An arginine on a loop of the target, a Uma2 family endonuclease from Aphanizomenonaceae, lay where both chains of an antibody Fv met it. All structures and binding effects here were model predictions, and experiments might show otherwise.

Target sequence: MPFYAIYEVEKSSVEVYHLVDGKYEKMPANERGHFPIPPMGVELGIQQDTEIPCLRWWTRDGEMLLTGNERADEQQRRADEQQQRADQERQQKEKLAAYLKSIGVNPDEIP

Starting Fv: VH: DVQLQESGPSLVKPSQTLSLTCSVTGDSIRNKRWSWIRKFPGNRLEYMGYVYNARTTRYNPSLKSRISITRDTSKNQYYLDLNSVTTEDTATYYCANLNREYWGQGTLVTVSA VL: DIVLTQSPATLSVTPGNSVSLSCRASQSVADNLHWYQQKSHESPRLLIKFASQSLSGIPSRFSGSGSGTDFTLSINSVETEDFGMYFCQQDYYSPTTFGGGTKLEIK

Computed backbone of the complex, before any changes:
């Protein structure tokens, strides 16, 4: 095995060792705080933006690999943000039209 | 189309704090890593660090306690604060995304008395 | 820190000819080595990632090769728009480091 990892659940810490000249050496973390595993094409690292940090797989570009449920949640969140933007734009148009009427201007006659 | 734009002072006095803003358009800064890189006279590039979220930043050890990178998701901006600058901090400062596929145009900051 | 040594420092070439730029790492960085172009008054532009992966929007005359400690950026049939600085960068180990650059100039 060219790599092995030790994950300590209570501390939410991970150590990774890689084989160098017949001996396992502790691998330092990269700039992302992750441990590259080149044969697998991924990085191993702790997700720290949750209430309980957990061990995750990350792409080589440093993006977290999501589960199917997590992808569905992300799609819903983006749809909600788009809906909120559309609502805000509608409200601004409605506010402008109401203001123009209040000063005697017909919104449909503006060039 | 993701665009990044640096803004801030072009001249800072020694011992002061260099403060820069990166404004991001075309995507949300949430759940992505956003970095600062600087280029010294003589074409030497130095990676300074990144911010990921409110709890996760990572800095080049050469900058240690002098550097702070923060963000404001409501403005879709992130920031660089570099404390106690010297003339050796004179450089062009770039903001860039994690994979350095998108860069700001760069802003020259001169540290001079 | 991982030192990336680029050679030559300056490379003069007549447009139409092909060139190779070298980047050597002080220890293995696997294929976590990336190449950038920077023209005068412009920001760096990512050309090649992970030693050899091409990117959308980058001319096919740019290619990369190597792994471990020795890496090469090749430019087949250099065009006048290609003159400028070229940098390599590794992110296998912290901190991320850049090479000192190769200036590609017209002969």
């Amino acid at each position: 095995m060219p790599f092995y990892a030790i994950y300590e659940v209570e501390k939410s810490s991970v150590e990774v060792y890689h084989l160098v000249d017949g001996k396992y050496e502790k691998m330092p973390a990269n700039e992302r705080g992750h441990f590259p595993i080149p044969p697998m094409g991924v990085e191993l690292g702790i997700q720290q933006d949750t209430e309980i940090p957990c061990l995750r797989w990350w792409t080589r570009d440093g993006e977290m690999l999501l589960t199917g449920n997590e992808r569905a949640d992300e799609q819903q969140r983006r749809a909600d943000e788009q809906q909120q933007r559309a609502d805000q734009e509608r409200q601004q148009k409605e506010k402008l039209a109401a203001y123009l009427k209040s000063i005697g201007v017909n919104p449909d006659e503006i060039p | 189309d993701v665009q990044l734009q640096e803004s801030g002072p072009s001249l800072v006095k020694p011992s002061q704090t260099l403060s820069l803003t990166c404004s991001v358009t075309g995507d949300s800064i949430r759940n992505k890593r956003w970095s600062w890189i600087r280029k010294f006279p003589g074409n030497r590039l130095e990676y300074m660090g990144y911010v990921y979220n409110a709890r996760t930043t990572r800095y080049n050890p050469s900058l240690k306690s002098r550097i702070s990178i923060t963000r404001d998701t409501s403005k879709n901006q992130y920031y660089l604060d570099l404390n106690s600058v010297t003339t050796e901090d004179t450089a062009t400062y770039y903001c860039a995304n994690l994979n350095r596929e998108y860069w700001g145009q760069g802003t020259l900051v001169t540290v001079s008395a | 820190d991982i030192v990336l040594t680029q050679s030559p420092a300056t490379l003069s070439v007549t447009p139409g000819n092909s060139v190779s730029l070298s980047c050597r790492a002080s220890q293995s960085v696997a294929d976590n080595l990336h190449w950038y172009q920077q023209k005068s008054h412009e920001s760096p532009r990512l050309l090649i990632k992970f030693a050899s992966q091409s990117l959308s929007g980058i001319p096919s005359r740019f290619s990369g090769s190597g792994s471990g400690t020795d890496f090469t950026l090749s430019i087949n049939s250099v065009e006048t728009e290609d003159f400028g600085m070229y940098f390599c960068q590794q992110d296998y180990y912290s901190p991320t480091t850049f090479g000192g650059g190769t200036k590609l100039e017209i002969k």

Residues were numbered sequentially along each chain, with the antibody's marked heavy or light. That arginine, target R32, formed a salt bridge with light D91 and touched heavy R33, Y50 and L98. Each variant was made from the best design so far, the working design, and compared with it.

## Variant 1: heavy Y52R, light N32S

Introduced together, heavy Y52R and light N32S were a predicted improvement for binding. In CDR-H2, the tyrosine had only grazed target D49 and W58, whereas the arginine formed a salt bridge with D49 and lay against W58. In CDR-L1, light S32 remained marginal, brushing target R60 but no longer R32. The arginine seemed the likelier contributor, though it was not tested alone. Both changes were kept.

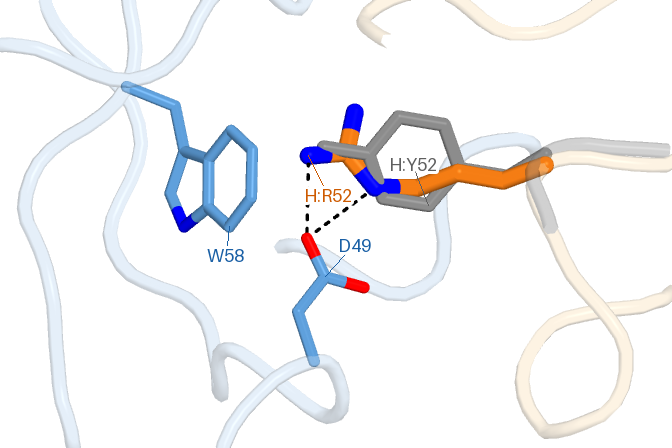
Heavy Y52R beside target D49 and W58, with the old side chain gray, the new one orange and target residues blue. These views use one predicted model apiece and draw its polar contacts as dashes; the text goes by what most predictions agree on, which may be fewer bonds.

## Variant 2: light D91W, light T96N

When light D91W and T96N were introduced, predicted binding was greatly weakened. In CDR-L3, D91 had paired with target R32, while T96 had hydrogen-bonded to target E31. The variant could not be placed reliably, so its contacts were unknown. Trading a small acid for bulky tryptophan plausibly disrupted the fit around R32. Neither change was kept.

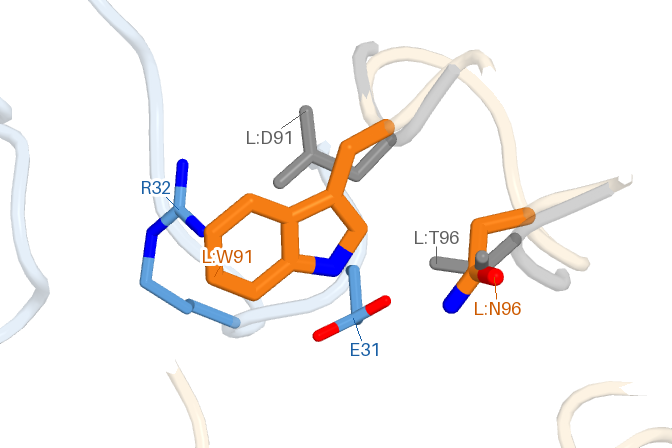
Light D91W and T96N near target E31 and R32, with the variant laid onto the earlier pose.

## Variant 3: heavy R33H

Due to heavy R33H, the modelled interaction was reinforced. This CDR-H1 arginine had touched target R32 and hydrogen-bonded to target H34 and the G62 backbone. Histidine retained the G62 bond and met target W58 instead. Removing a positive charge beside R32 may have relieved repulsion. The change was kept.

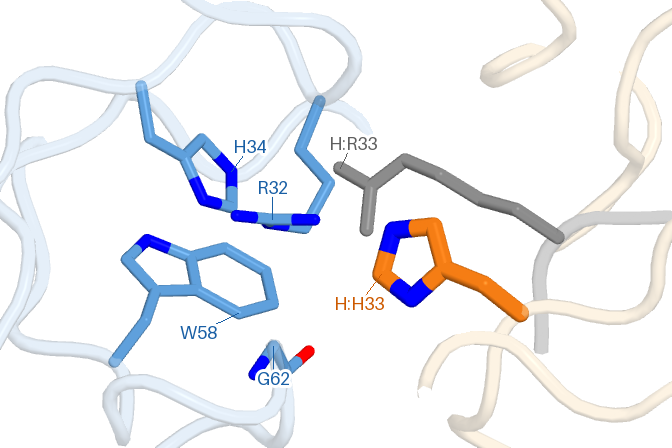
Heavy R33H with target R32, H34, W58 and G62.

## Variant 4: heavy N53S, light Y93F

With heavy N53S and light Y93F, the Fv was predicted to associate more readily. Serine preserved the CDR-H2 hydrogen bond to target D49, and phenylalanine rested on target P28 as the CDR-L3 tyrosine had. Heavy R55 gained contact with target T50, but such similar contacts did little to explain the gain. Both changes were carried forward.

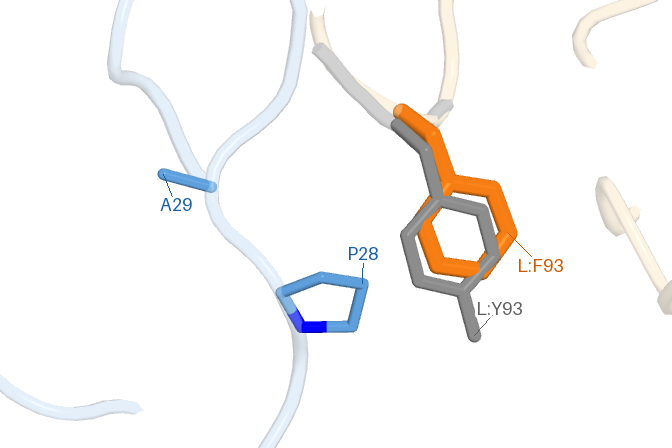
Light Y93F beside target P28 and A29.

## Variant 5: heavy Y50Q, light T96N

With heavy Y50Q and light T96N, predicted affinity sank far below the working design's. The CDR-H2 tyrosine had lain against target R32 and bonded to its backbone; glutamine turned to target E31 instead. Light N96 kept a backbone hydrogen bond to E31 but lost threonine's side-chain bond, and heavy S53 lost its bond to target D49. Either change could have been responsible, and both were dropped.

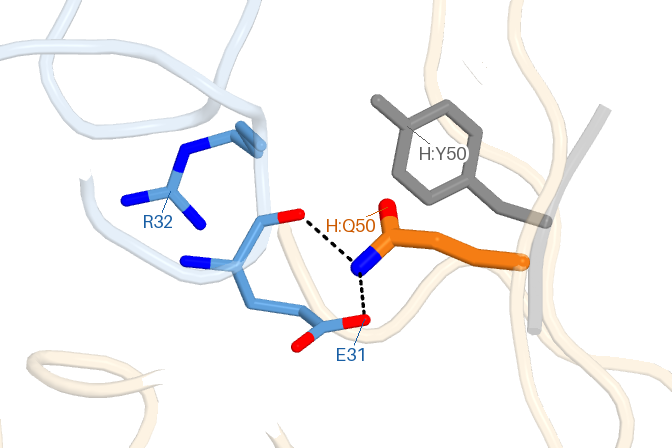
Heavy Y50Q with target E31 and R32.

## Variant 6: heavy R52V, light S94T

Heavy R52V with light S94T was a large predicted setback for binding. Valine, short and uncharged, made no lasting contact where arginine had reached target D49 and W58. Neighboring heavy S53 and R55 also let go of D49. In CDR-L3, light T94 touched target E31 as serine had, so suspicion fell mainly on the valine. Neither change was kept.

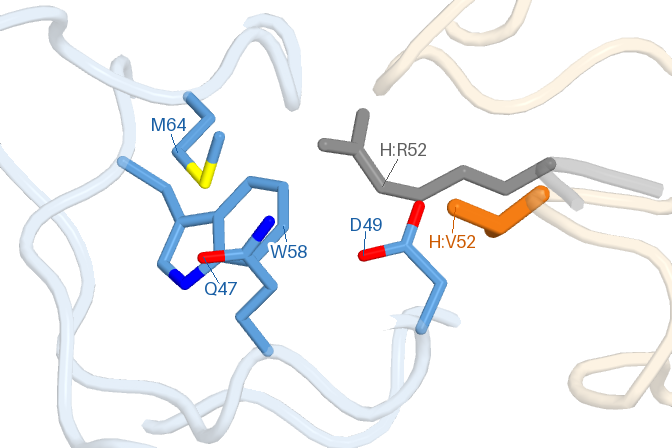
Heavy R52V with target Q47, D49, W58 and M64.

## Variant 7: heavy S53R, light K49F

When heavy S53R and light K49F were introduced, computed binding was much weaker. The arginine abandoned serine's bond to target D49 and only skimmed target M64. In the light framework, phenylalanine touched target R60 but could not replace lysine's salt bridge to target D61. The Fv shifted, and heavy R52 lost its salt bridge too. An arginine near an acid had evidently not guaranteed pairing. Both changes were discarded.

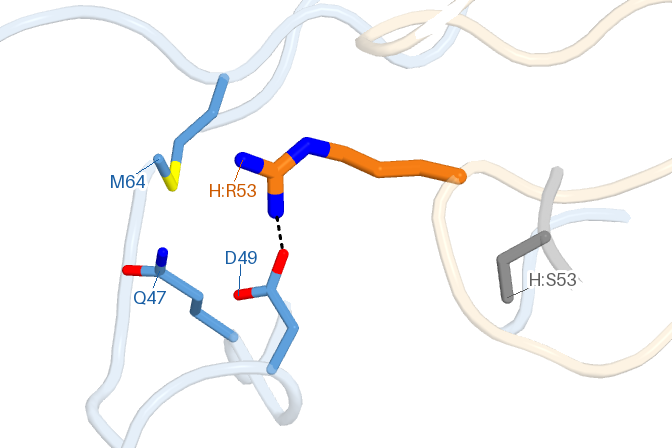
Heavy S53R with target Q47, D49 and M64, the old binder laid onto the new pose.

## Variant 8: heavy R52M, light F50Q

Under heavy R52M and light F50Q, the modelled interaction was essentially undisturbed. Methionine lost the salt bridge to target D49 but still reached target W58, while glutamine in CDR-L2 maintained contact with target R60. Heavy S53 and R55 released D49, just as with valine. The contrast suggested that reaching W58 mattered more than charge at heavy 52, although the accompanying changes differed. The working design stayed.

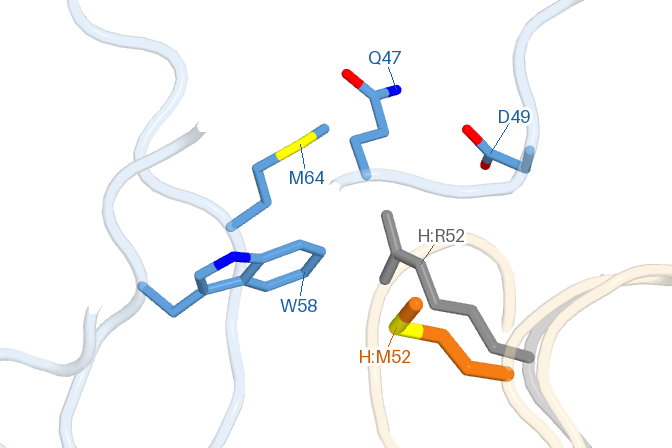
Heavy R52M with target Q47, D49, W58 and M64.

## Variant 9: heavy H33F, light S94H

The variant with heavy H33F and light S94H was predicted to associate about as readily as the working design. Phenylalanine gave up the hydrogen bond to target G62 and leaned on target W58, while light H94 added a hydrogen bond to target E31. Gains and losses may have cancelled. Neither change was adopted.

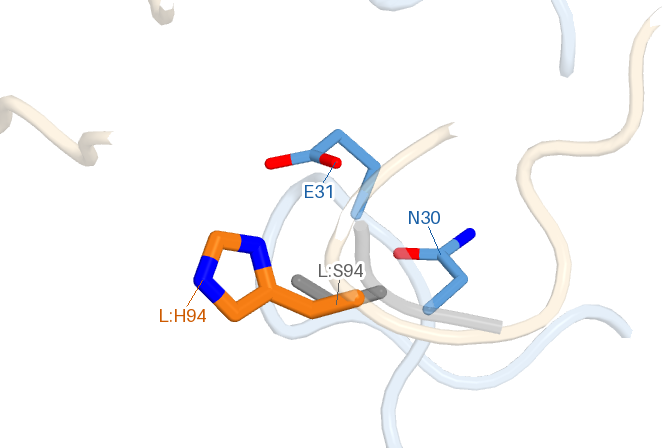
Light S94H beside target N30 and E31.

## Variant 10: light F50H

With light F50H, predicted affinity stayed about level. Histidine lay against target R60 as phenylalanine had. Together with the earlier glutamine, this suggested that the contact did not require a strongly hydrophobic side chain. Phenylalanine was retained.

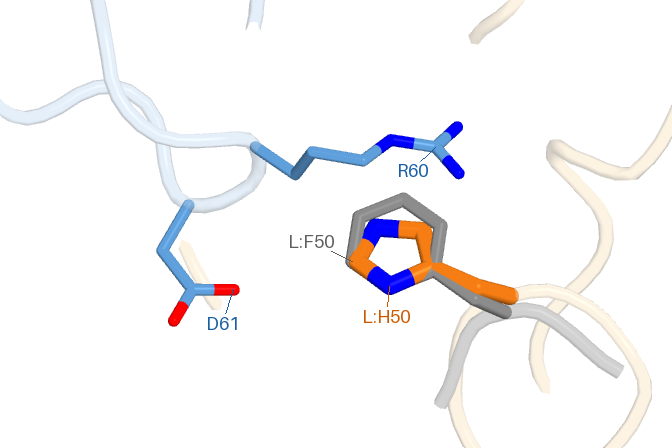
Light F50H beside target R60 and D61.

## Variant 11: light D31I, light F93L

Light D31I with F93L was a predicted setback for binding. Isoleucine could not reproduce the CDR-L1 aspartate's salt bridge to target R60. Leucine still touched target P28, but light Y92 left target P36 and heavy Y50 lost its bond to the target R32 backbone. New heavy-chain contacts with target E63 apparently did not compensate. Both changes were dropped.

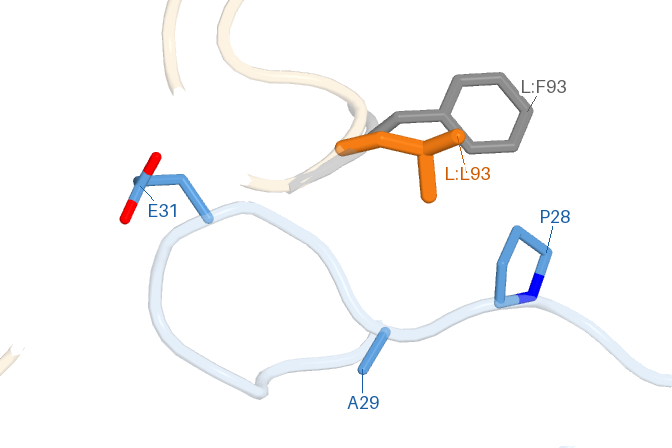
Light F93L with target P28, A29 and E31.

## Variant 12: heavy L98F, light D31N

When heavy L98F and light D31N were introduced, predicted binding was weakened. In CDR-H3, phenylalanine kept leucine's contacts with target R32 and G62 and extended to E31 and D61. Asparagine, close to aspartate in size but neutral, scarcely met target R60. The lost salt bridge may have outweighed the broader packing. Neither change was kept.

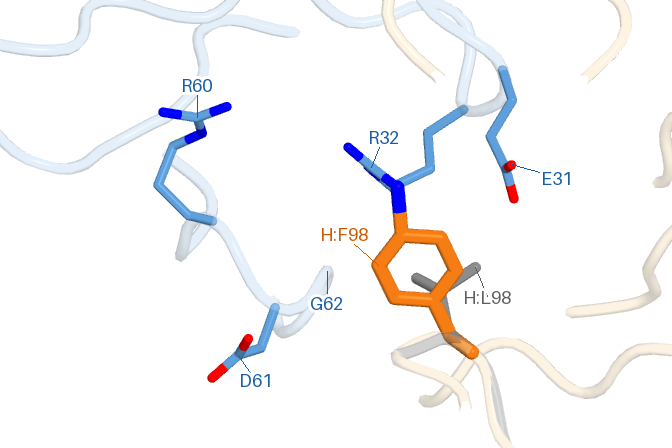
Heavy L98F with target E31, R32, R60, D61 and G62.

## Variant 13: light F50Y, light S94M

Light F50Y and S94M left the modelled interaction about as strong as before. Tyrosine added a hydrogen bond to the target R60 backbone, and methionine touched target E31 as serine had. Heavy R100 gained a salt bridge to E31, while light T96 lost its backbone bond there. The added contacts brought no net advantage, and the working design stayed.

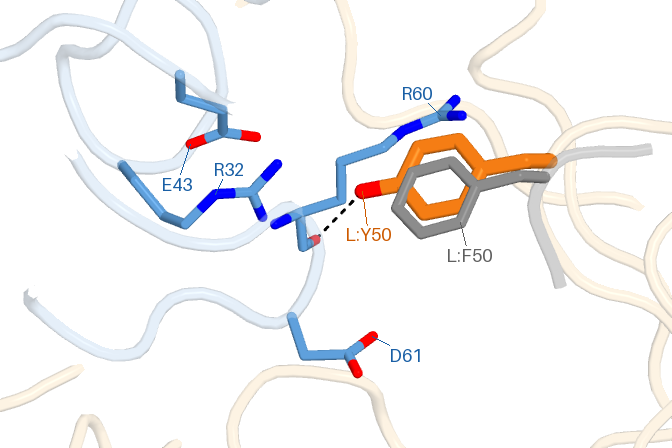
Light F50Y with target R32, E43, R60 and D61.

## Variant 14: light D31L

With light D31L, the Fv was predicted to associate less readily. Leucine only brushed target R60, and light Y92 lost contact with target P36. Made alone, this change implicated light 31 directly. Isoleucine, asparagine and leucine had all forfeited the salt bridge, which pointed to the negative charge as the useful feature. Aspartate was retained.

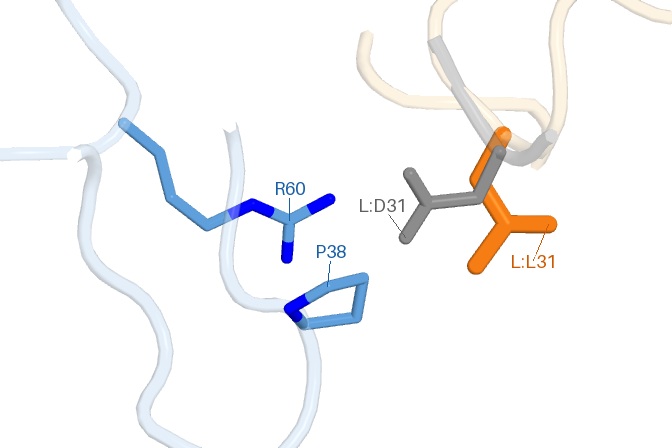
Light D31L with target P38 and R60.

## Variant 15: heavy R58D, heavy L98F

With heavy R58D and L98F, predicted affinity fell below the working design's. In CDR-H2, arginine had lain along target E31 and bonded to its backbone; aspartate hardly reached it and brought a like charge. Phenylalanine this time sat by target D61 and E63, away from R32. Light S94 lost contact with E31 and light D91 lay close to that acid, so a less favorable setting for E31 was a plausible cause. Both changes were discarded.

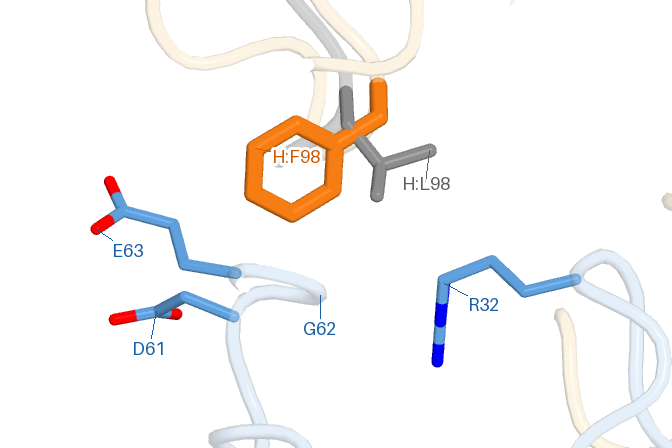
Heavy L98F with target R32, D61, G62 and E63.

## The resulting design

Variant 4 was the best overall, carrying heavy R33H, Y52R and N53S with light N32S and Y93F. It was predicted to bind far better than the start, with moderate confidence in the modelled interface.

Final Fv: VH: DVQLQESGPSLVKPSQTLSLTCSVTGDSIRNKHWSWIRKFPGNRLEYMGYVRSARTTRYNPSLKSRISITRDTSKNQYYLDLNSVTTEDTATYYCANLNREYWGQGTLVTVSA VL: DIVLTQSPATLSVTPGNSVSLSCRASQSVADSLHWYQQKSHESPRLLIKFASQSLSGIPSRFSGSGSGTDFTLSINSVETEDFGMYFCQQDYFSPTTFGGGTKLEIK

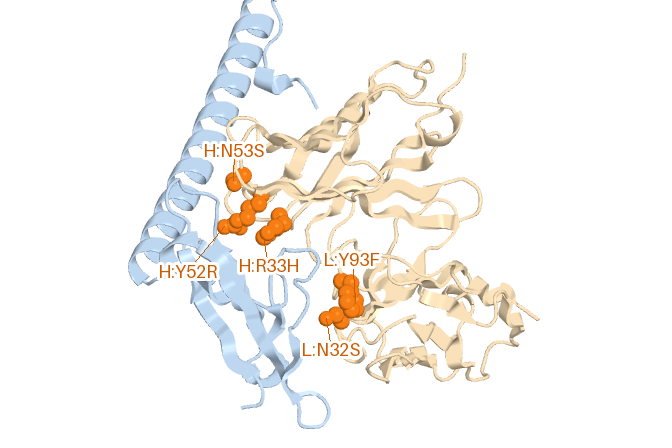
The final complex, with the target pale blue, the binder pale orange and side chains that differ from the start as orange spheres.

## What the predictions favored

The predictions favored a close fit around target E31 and R32: an acid at light 91, threonine at light 96, tyrosine at heavy 50, arginine at heavy 58 and leucine at heavy 98. These were changed only in pairs, so their individual roles remained inferences. At heavy 33, histidine was preferred to arginine.

At target R60 and D61, they favored complementary charges, most clearly aspartate at light 31 and more tentatively lysine at light 49. At target D49 and W58, they favored a long, flexible side chain at heavy 52, arginine or methionine, beside a small hydrogen-bonding residue at heavy 53. Phenylalanine at light 93 suited target P28, while light 50 and, less certainly, light 94 tolerated variety.

The changes to avoid were neutralizing light 31 and, on the evidence of paired changes, shortening heavy 52 to valine, adding bulk at light 91 or heavy 53 and 98, placing asparagine at light 96, and putting an acid at heavy 58 beside target E31.